Student: What surface does this minibinder cover on its target, the beta-lactamase from Campylobacter mucosalis? Here are the starting sequences.

Target: MRILLVCFAIFAISFGQNLDDKFRQAVRAFNDANCTEAAKIYEELVEKGHIEAIYNYAWMREKASCVEGDYKDAISLYERAIKEGDDRIKALASYRMGLLFATGRGVEQNVTQAKEFWQTSENLGYAQASYSLGMLYYQGMDGKKDENIAREYFKKACQSGVKQACVFSEKIGK

Binder: MLSDEDLEKLKNVEQAEEAFDEILDKYGAEAVTDALVELLRDAENEEEFKVYKKLLIEIFLKDGKGDEPIKLN

Predicted complex (target, then binder):
């Protein structure tokens, strides 16, 4: 009994480390522009439910990077990453979904939905979402420009290290 | 890091919009954003402000800043 429980625990730890080792291999292959290898490993990891790989593969499908582009597949993968991911993954995937809805890529353009995704991402601590909300109000993407609200979002993003937001917070409203 | 030649293309507002897509493809969103931020900060007239703001907005709509795949530590 005791030996079987220890062996099961060791096997479970080794299986999780093996998927993370494959994830590191996929990231290195991608960074080295070894696209055939990267795509093969990412597709395996997605099938096995590796959440960080699901996010990265969604990004590759959105950007047509190393694989054929498919906005609808990217959206499905981002939705899975939001549902199953931790706060970091939820924040990153929500940020991407906000951009896809704002631009109507793979979905009908819907600025209300984009704002909701970016608000979710911002609430989870992703500073780039504050920049996106700043842009939403600066450009009047929901039909009404509001440079005062935009400046506040840019200032928040700037304070969190988004360098381009600092310039917008300083320059708009002049 | 942009080469001096490519940076000069961005500094010339008449050329900047025409060269932008090629420069963005060559260097990526982070490097081009950093260059445009400095150009916008140093802008001396309304035309420079308008062009550099437009290009930063285009990067935002096209690619999203800081959205690369998750990297290894």
């Amino acid at each position: 009994m005791r030996i079987l429980l220890v062996c099961f625990a060791i096997f479970a730890i080794s299986f999780g480390q093996n998927l993370d080792d494959k994830f590191r291999q996929a990231v290195r292959a991608f960074n080295d522009a070894n696209c055939t290898e990267a795509a093969k490993i990412y597709e395996e990891l997605v099938e096995k439910g590796h959440i960080e790989a699901i996010y990265n593969y969604a990004w590759m499908r959105e950007k047509a990077s190393c694989v054929e582009g498919d906005y609808k597949d990217a959206i499905s993968l981002y939705e899975r990453a939001i549902k199953e991911g931790d706060d970091r993954i939820k924040a990153l995937a929500s940020y991407r979904m906000g951009l896809l809805f704002a631009t109507g890529r793979g979905v009908e353009q819907n600025v209300t939905q984009a704002k909701e995704f970016w608000q979710t991402s911002e609430n989870l601590g992703y500073a780039q979402a504050s920049y996106s909300l700043g842009m939403l109000y600066y450009q009047g993407m929901d039909g009404k420009k509001d440079e005062n609200i935009a400046r506040e979002y840019f200032k928040k993003a700037c304070q969190s290290g988004v360098k381009q937001a600092c310039v917008f917070s300083e320059k708009i409203g002049k | 890091m942009l080469s001096d030649e490519d940076l000069e293309k961005l500094k010339n507002v008449e050329q900047a919009e025409e060269a932008f897509d090629e420069i963005l493809d060559k260097y990526g969103a982070e490097a081009v954003t950093d260059a445009l931020v400095e150009l916008l900060r140093d802008a001396e007239n309304e035309e420079e402000f308008k062009v550099y703001k437009k290009l930063l907005i285009e990067i935002f709509l096209k690619d999203g800043k800081g959205d690369e795949p998750i990297k290894l530590n």

Tutor: A mostly helical surface, mixing aromatic and aliphatic side chains with charged ones. The binder lays its third and fourth helices and its tail across it. All structures and binding effects here are computed rather than measured, and may be mistaken.

Student: The binder's D34 forms a salt bridge with the target's K163. What does D to A at position 34 do?

Tutor: It is predicted to impair binding greatly, leaving no reliable pose. Alanine cannot pair with lysine, so the lost charge may be responsible. The starting design remains the running best.

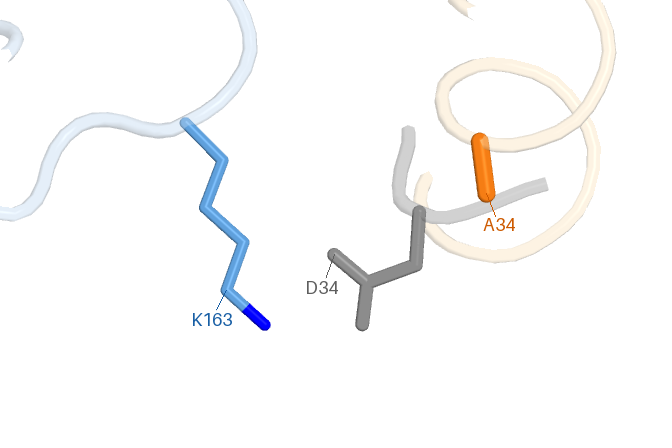
D to A at position 34 near the target's K163, with the old side chain gray, the new one orange and target residues blue. Throughout, dashed lines are the polar contacts of just the one model drawn; only those that persist from model to model count as bonds in the text.

Student: Next come V to A at position 37, K to I at 53 and I to S at 70. On the target, the valine touches Q164 and V167, the lysine hydrogen-bonds to Y138 and touches F168, and the isoleucine lies against F23, E52, Y55 and L92.

Tutor: Predicted binding is improved, and all three carry forward. The binder's A37 keeps Q164, I53 rests against Y138 and F168, and S70 only grazes V27 and N31. Isoleucine may suit those aromatic rings, but no mutation is isolated.

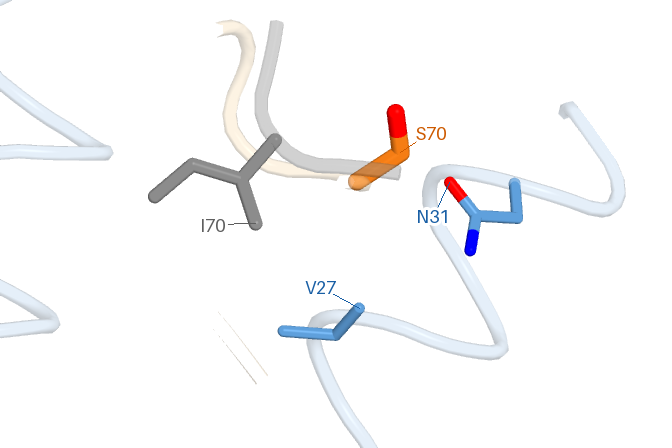
I to S at position 70 near the target's V27 and N31, with the old binder overlaid on the new pose.

Student: What about D to E at position 34, R to K at 41 and F to Y at 49? The aspartate pairs with the target's K163, the arginine pairs with E170 and contacts V167 and K171, and the phenylalanine touches K171.

Tutor: The modelled interaction gets much weaker, with no dependable pose, so these are dropped. Both charges survive, suggesting that reach or shape matters, though the added hydroxyl could equally be responsible.

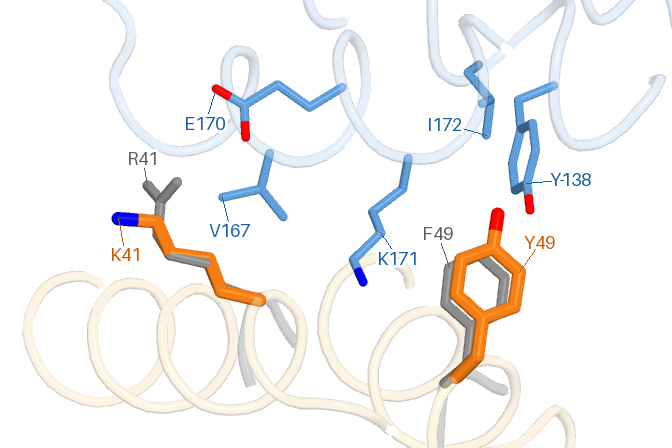
R to K at position 41 and F to Y at 49, with the target's Y138, V167, E170, K171 and I172.

Student: The binder's K65 touches the target's Q128 and makes a backbone hydrogen bond with Y95. How does K to D at position 65 fare?

Tutor: It is predicted to improve binding and joins the running best. Aspartate keeps those contacts, forms a salt bridge with the target's R96 and hydrogen-bonds to Y126. Removing a positive charge near R96 may help.

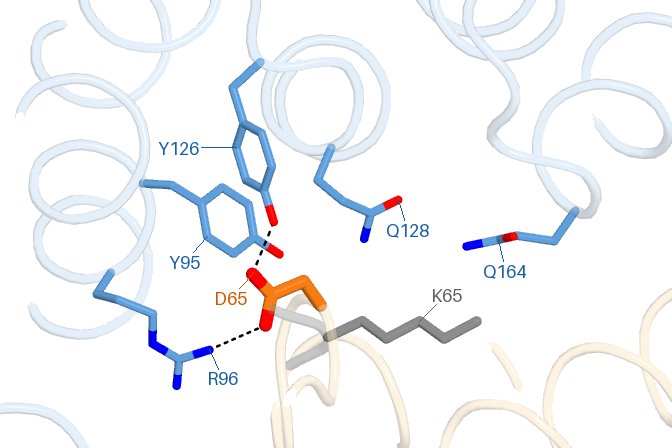
K to D at position 65, with the target's Y95, R96, Y126, Q128 and Q164.

Student: And D to L at position 65, replacing that partner of the target's R96 and Y126?

Tutor: Predicted binding is essentially unchanged, so aspartate stays. Leucine keeps the backbone bond with Y95 and touches the target's Q164. Since it manages without the salt bridge, the earlier gain probably owes more to removing lysine.

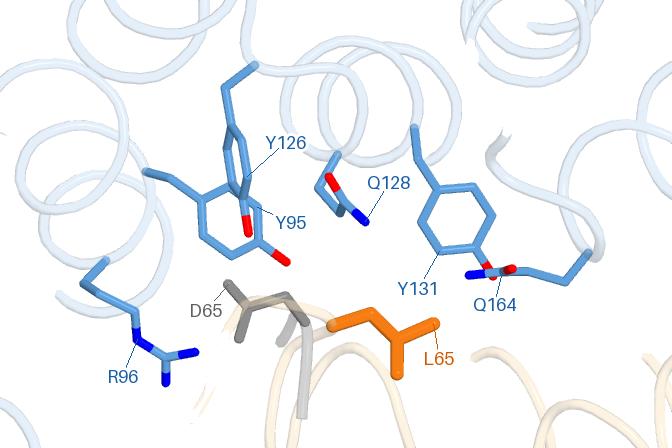
D to L at position 65, with the target's Y95, R96, Y126, Q128, Y131 and Q164.

Student: The binder's R41 lies against the target's V167 and pairs with E170. What follows from R to S at position 41?

Tutor: The modelled interaction gets weaker, so arginine stays. Serine still touches V167 and makes a backbone hydrogen bond with K171, but the salt bridge goes. The binder's D65 also loses R96 and Y126, so the cost may not be purely local.

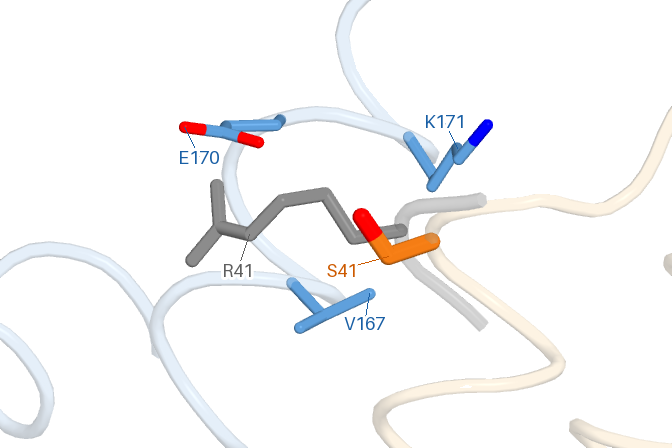
R to S at position 41, with the target's V167, E170 and K171.

Student: Now F to Y at position 60, L to E at 61 and D to F at 67. The phenylalanine nestles among the target's W118, Y131, S132 and M135, the leucine contacts T103 and R105, and the aspartate has a backbone hydrogen bond with W59.

Tutor: Predicted binding is sharply reduced, no trustworthy pose emerges, and none is kept. Burying a hydroxyl or a charge where nonpolar side chains sat could be costly, but the causes cannot be separated.

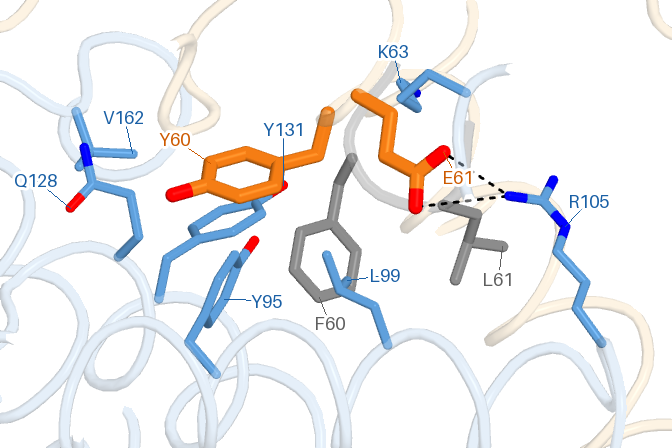
F to Y at position 60 and L to E at 61, with target residues including Y95, L99, R105 and Y131.

Student: Consider L to R at position 40, I to V at 53 and E to Q at 68. The old residues touch the target's V167, the Y138 and F168 pair, and W59, respectively.

Tutor: This design is predicted to impair binding severely and is discarded. The binder shifts: its R40 hydrogen-bonds to the backbone of the target's Q139, V53 moves to M141, and Q68 stays on W59. Its contacts with K163 and Q164 are lost. Perhaps arginine cannot fit leucine's nonpolar site.

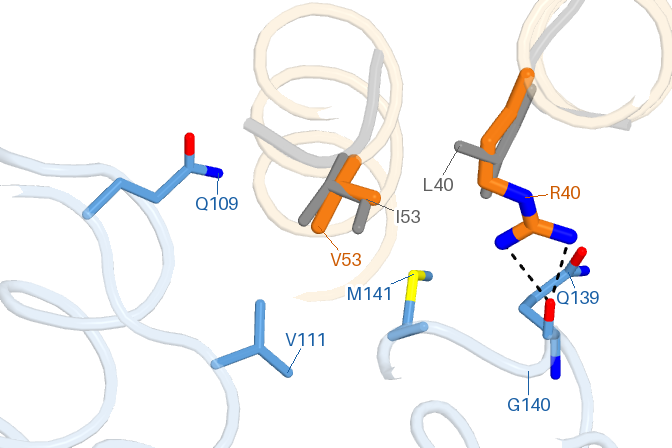
I to V at position 53 and L to R at 40 near the target's Q139, G140 and M141, with the old binder overlaid on the new pose.

Student: What of I to A at position 53 alone, where isoleucine meets the target's Y138 and F168?

Tutor: The modelled interaction gets stronger, and alanine enters the running best. It touches only F168, which the binder's L40 now reaches too. A small side chain may let the helices settle closer, so shrinking this position seems an unlikely cause of the previous setback.

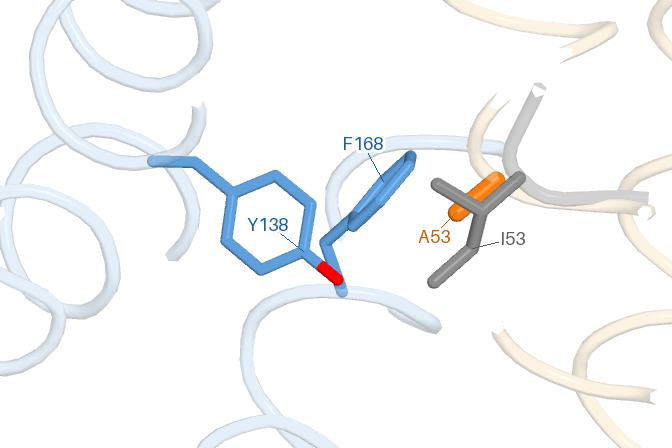
I to A at position 53, with the target's Y138 and F168.

Student: Take A to L at position 37, F to I at 49 and L to M at 56. These positions currently touch the target's Q164, K171 and F168, respectively.

Tutor: Predicted binding is about the same, and the running best stands. Each keeps its partner, and the binder's L37 adds V167. These sites seem to tolerate nonpolar swaps. The binder's R41 loses its salt bridge with E170, so that pairing may be dispensable.

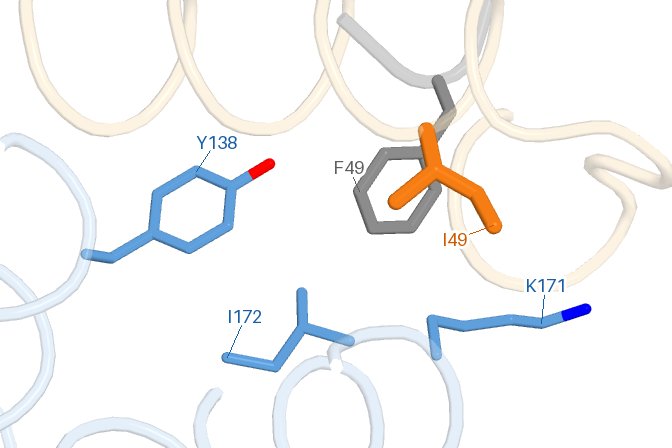
F to I at position 49, with the target's Y138, K171 and I172.

Student: How about A to K at position 53, I to Q at 57 and S to L at 70? The alanine touches the target's F168, the isoleucine covers M135, Y138 and Q139, and the serine brushes F30 and N31.

Tutor: Predicted binding is greatly reduced, without a credible pose, so all are left behind. The starting design accommodates lysine at 53 and a bulky residue at 70, which casts suspicion on polar glutamine at 57 without proving anything.

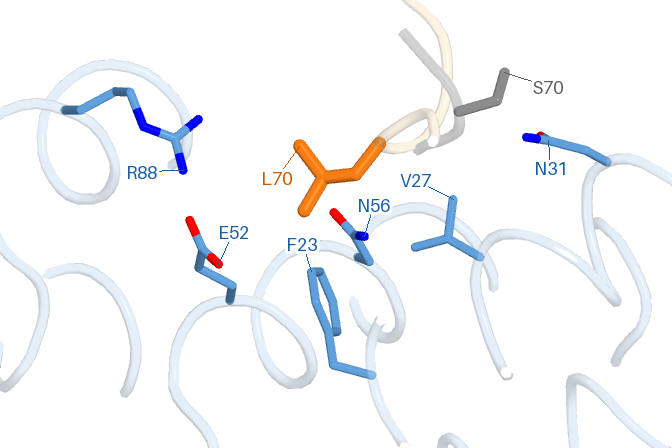
S to L at position 70 near the target's F23, V27, N31, E52, N56 and R88, with the variant overlaid on the earlier pose.

Student: The binder's K50 has no lasting contact with the target. What does K to E at position 50 do?

Tutor: Predicted binding hardly moves, and it is not adopted. Glutamate finds no steady partner either, which probably explains the indifference to charge.

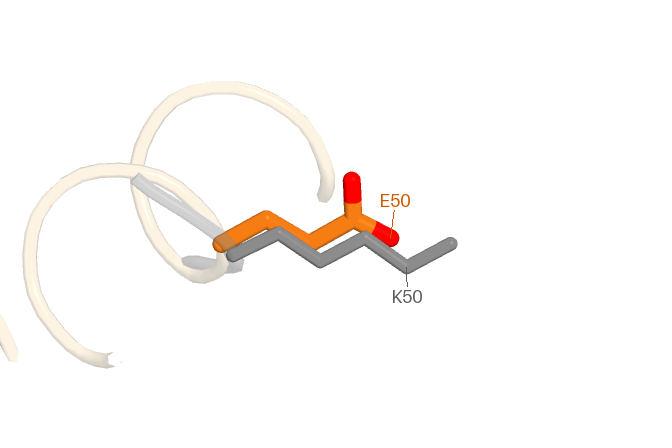
K to E at position 50, with no target residue close enough to draw.

Student: And L to W at position 72, where leucine just skims the target's N56?

Tutor: The modelled interaction stays about level, so leucine remains. Tryptophan reaches the target's L92, but extra bulk there apparently brings no net benefit.

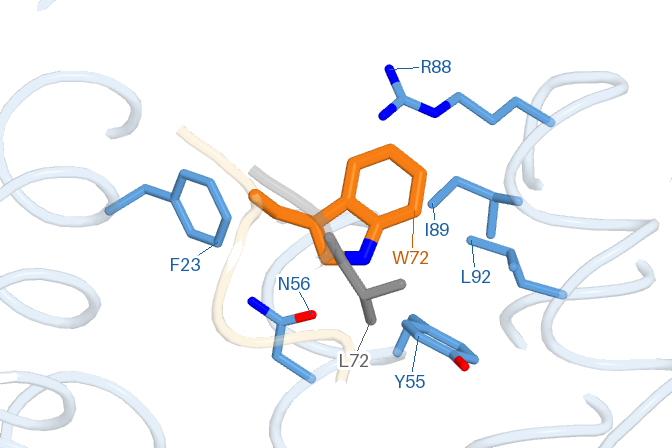
L to W at position 72, with the target's F23, Y55, N56, R88, I89 and L92.

Student: Suppose K to E at position 50 comes with D to R at 67 and P to S at 69. The lysine has no steady partner, the aspartate now grazes the target's Y126, and the proline rests on W59.

Tutor: Together they are predicted to improve binding, and all are kept. The binder's R67 hydrogen-bonds to the target's Q164, S69 to Y126, and S70 to Y55 through a backbone bond. E50 remains unpartnered and is neutral alone, so the tail mutations probably matter more. Losing proline may free the tail to rearrange.

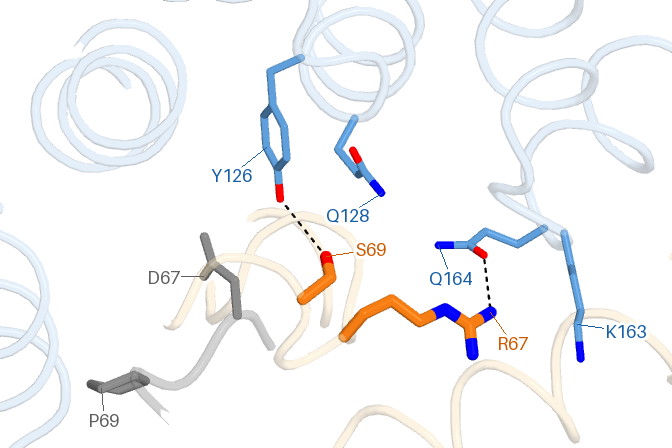
P to S at position 69 and D to R at 67 near the target's Y126, Q128, K163 and Q164, with the old binder overlaid on the new pose.

Student: Then F to M at position 60, K to F at 71 and L to I at 72? The phenylalanine touches the target's W118, Y131, S132 and M135, the lysine F30 and W59, and the leucine now E52, Y55, N56 and L92.

Tutor: Predicted binding is improved, and these carry forward. The binder's F71 sits among the target's F30, Y42, N56, W59 and M60. I72 adds F23 and retains a backbone bond with N56, while the binder's M60 gives up W118. A ring plausibly suits that aromatic pocket better than lysine, though the credit cannot be divided.

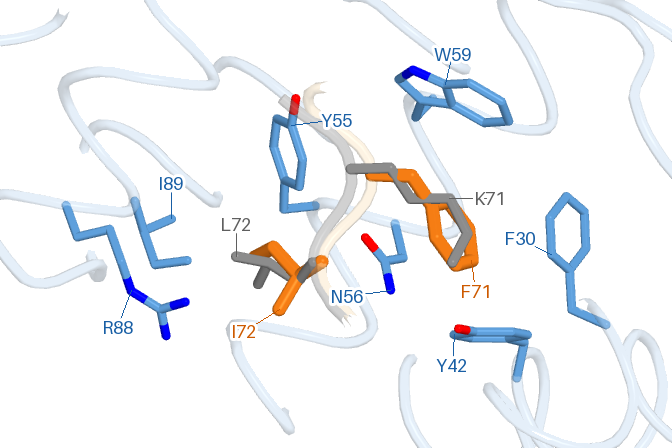
L to I at position 72 and K to F at 71, with target residues including F30, Y42, Y55, N56 and W59.

Student: Which design is best overall, and what does this target want?

Tutor: That last one, whose predicted binding is far better than the start's, with a confidently modelled interface.

Final binder: MLSDEDLEKLKNVEQAEEAFDEILDKYGAEAVTDALAELLRDAENEEEFEVYAKLLIEIMLKDGDGRESSFIN

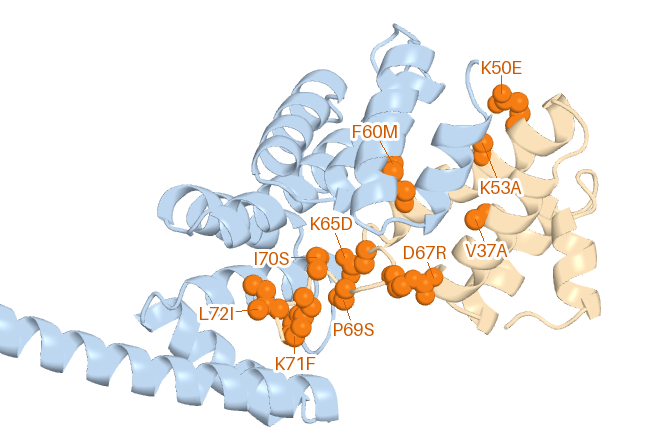
The final complex, with the target pale blue, the binder pale orange and side chains that differ from the start as orange spheres.

Tutor: The predictions favor nonpolar binder residues at 40, 49 and 56 around the target's V167, F168 and K171, with a small alanine at 53. They also favor nonpolar residues at 57, 60 and 61, against the target's M135, Y131 and T103. In the tail, they favor phenylalanine at 71 beside the target's F30 and W59, and an aliphatic residue at 72 against Y55 and L92, though that evidence comes from combined mutations.

Arginine at binder position 41 is worth keeping, as is aspartate at 34, although its salt bridge is absent from the final model. Position 65 takes aspartate or leucine in preference to lysine. Avoid alanine at 34, serine at 41 and, more tentatively, polar or charged replacements at 40, 57, 60 and 61.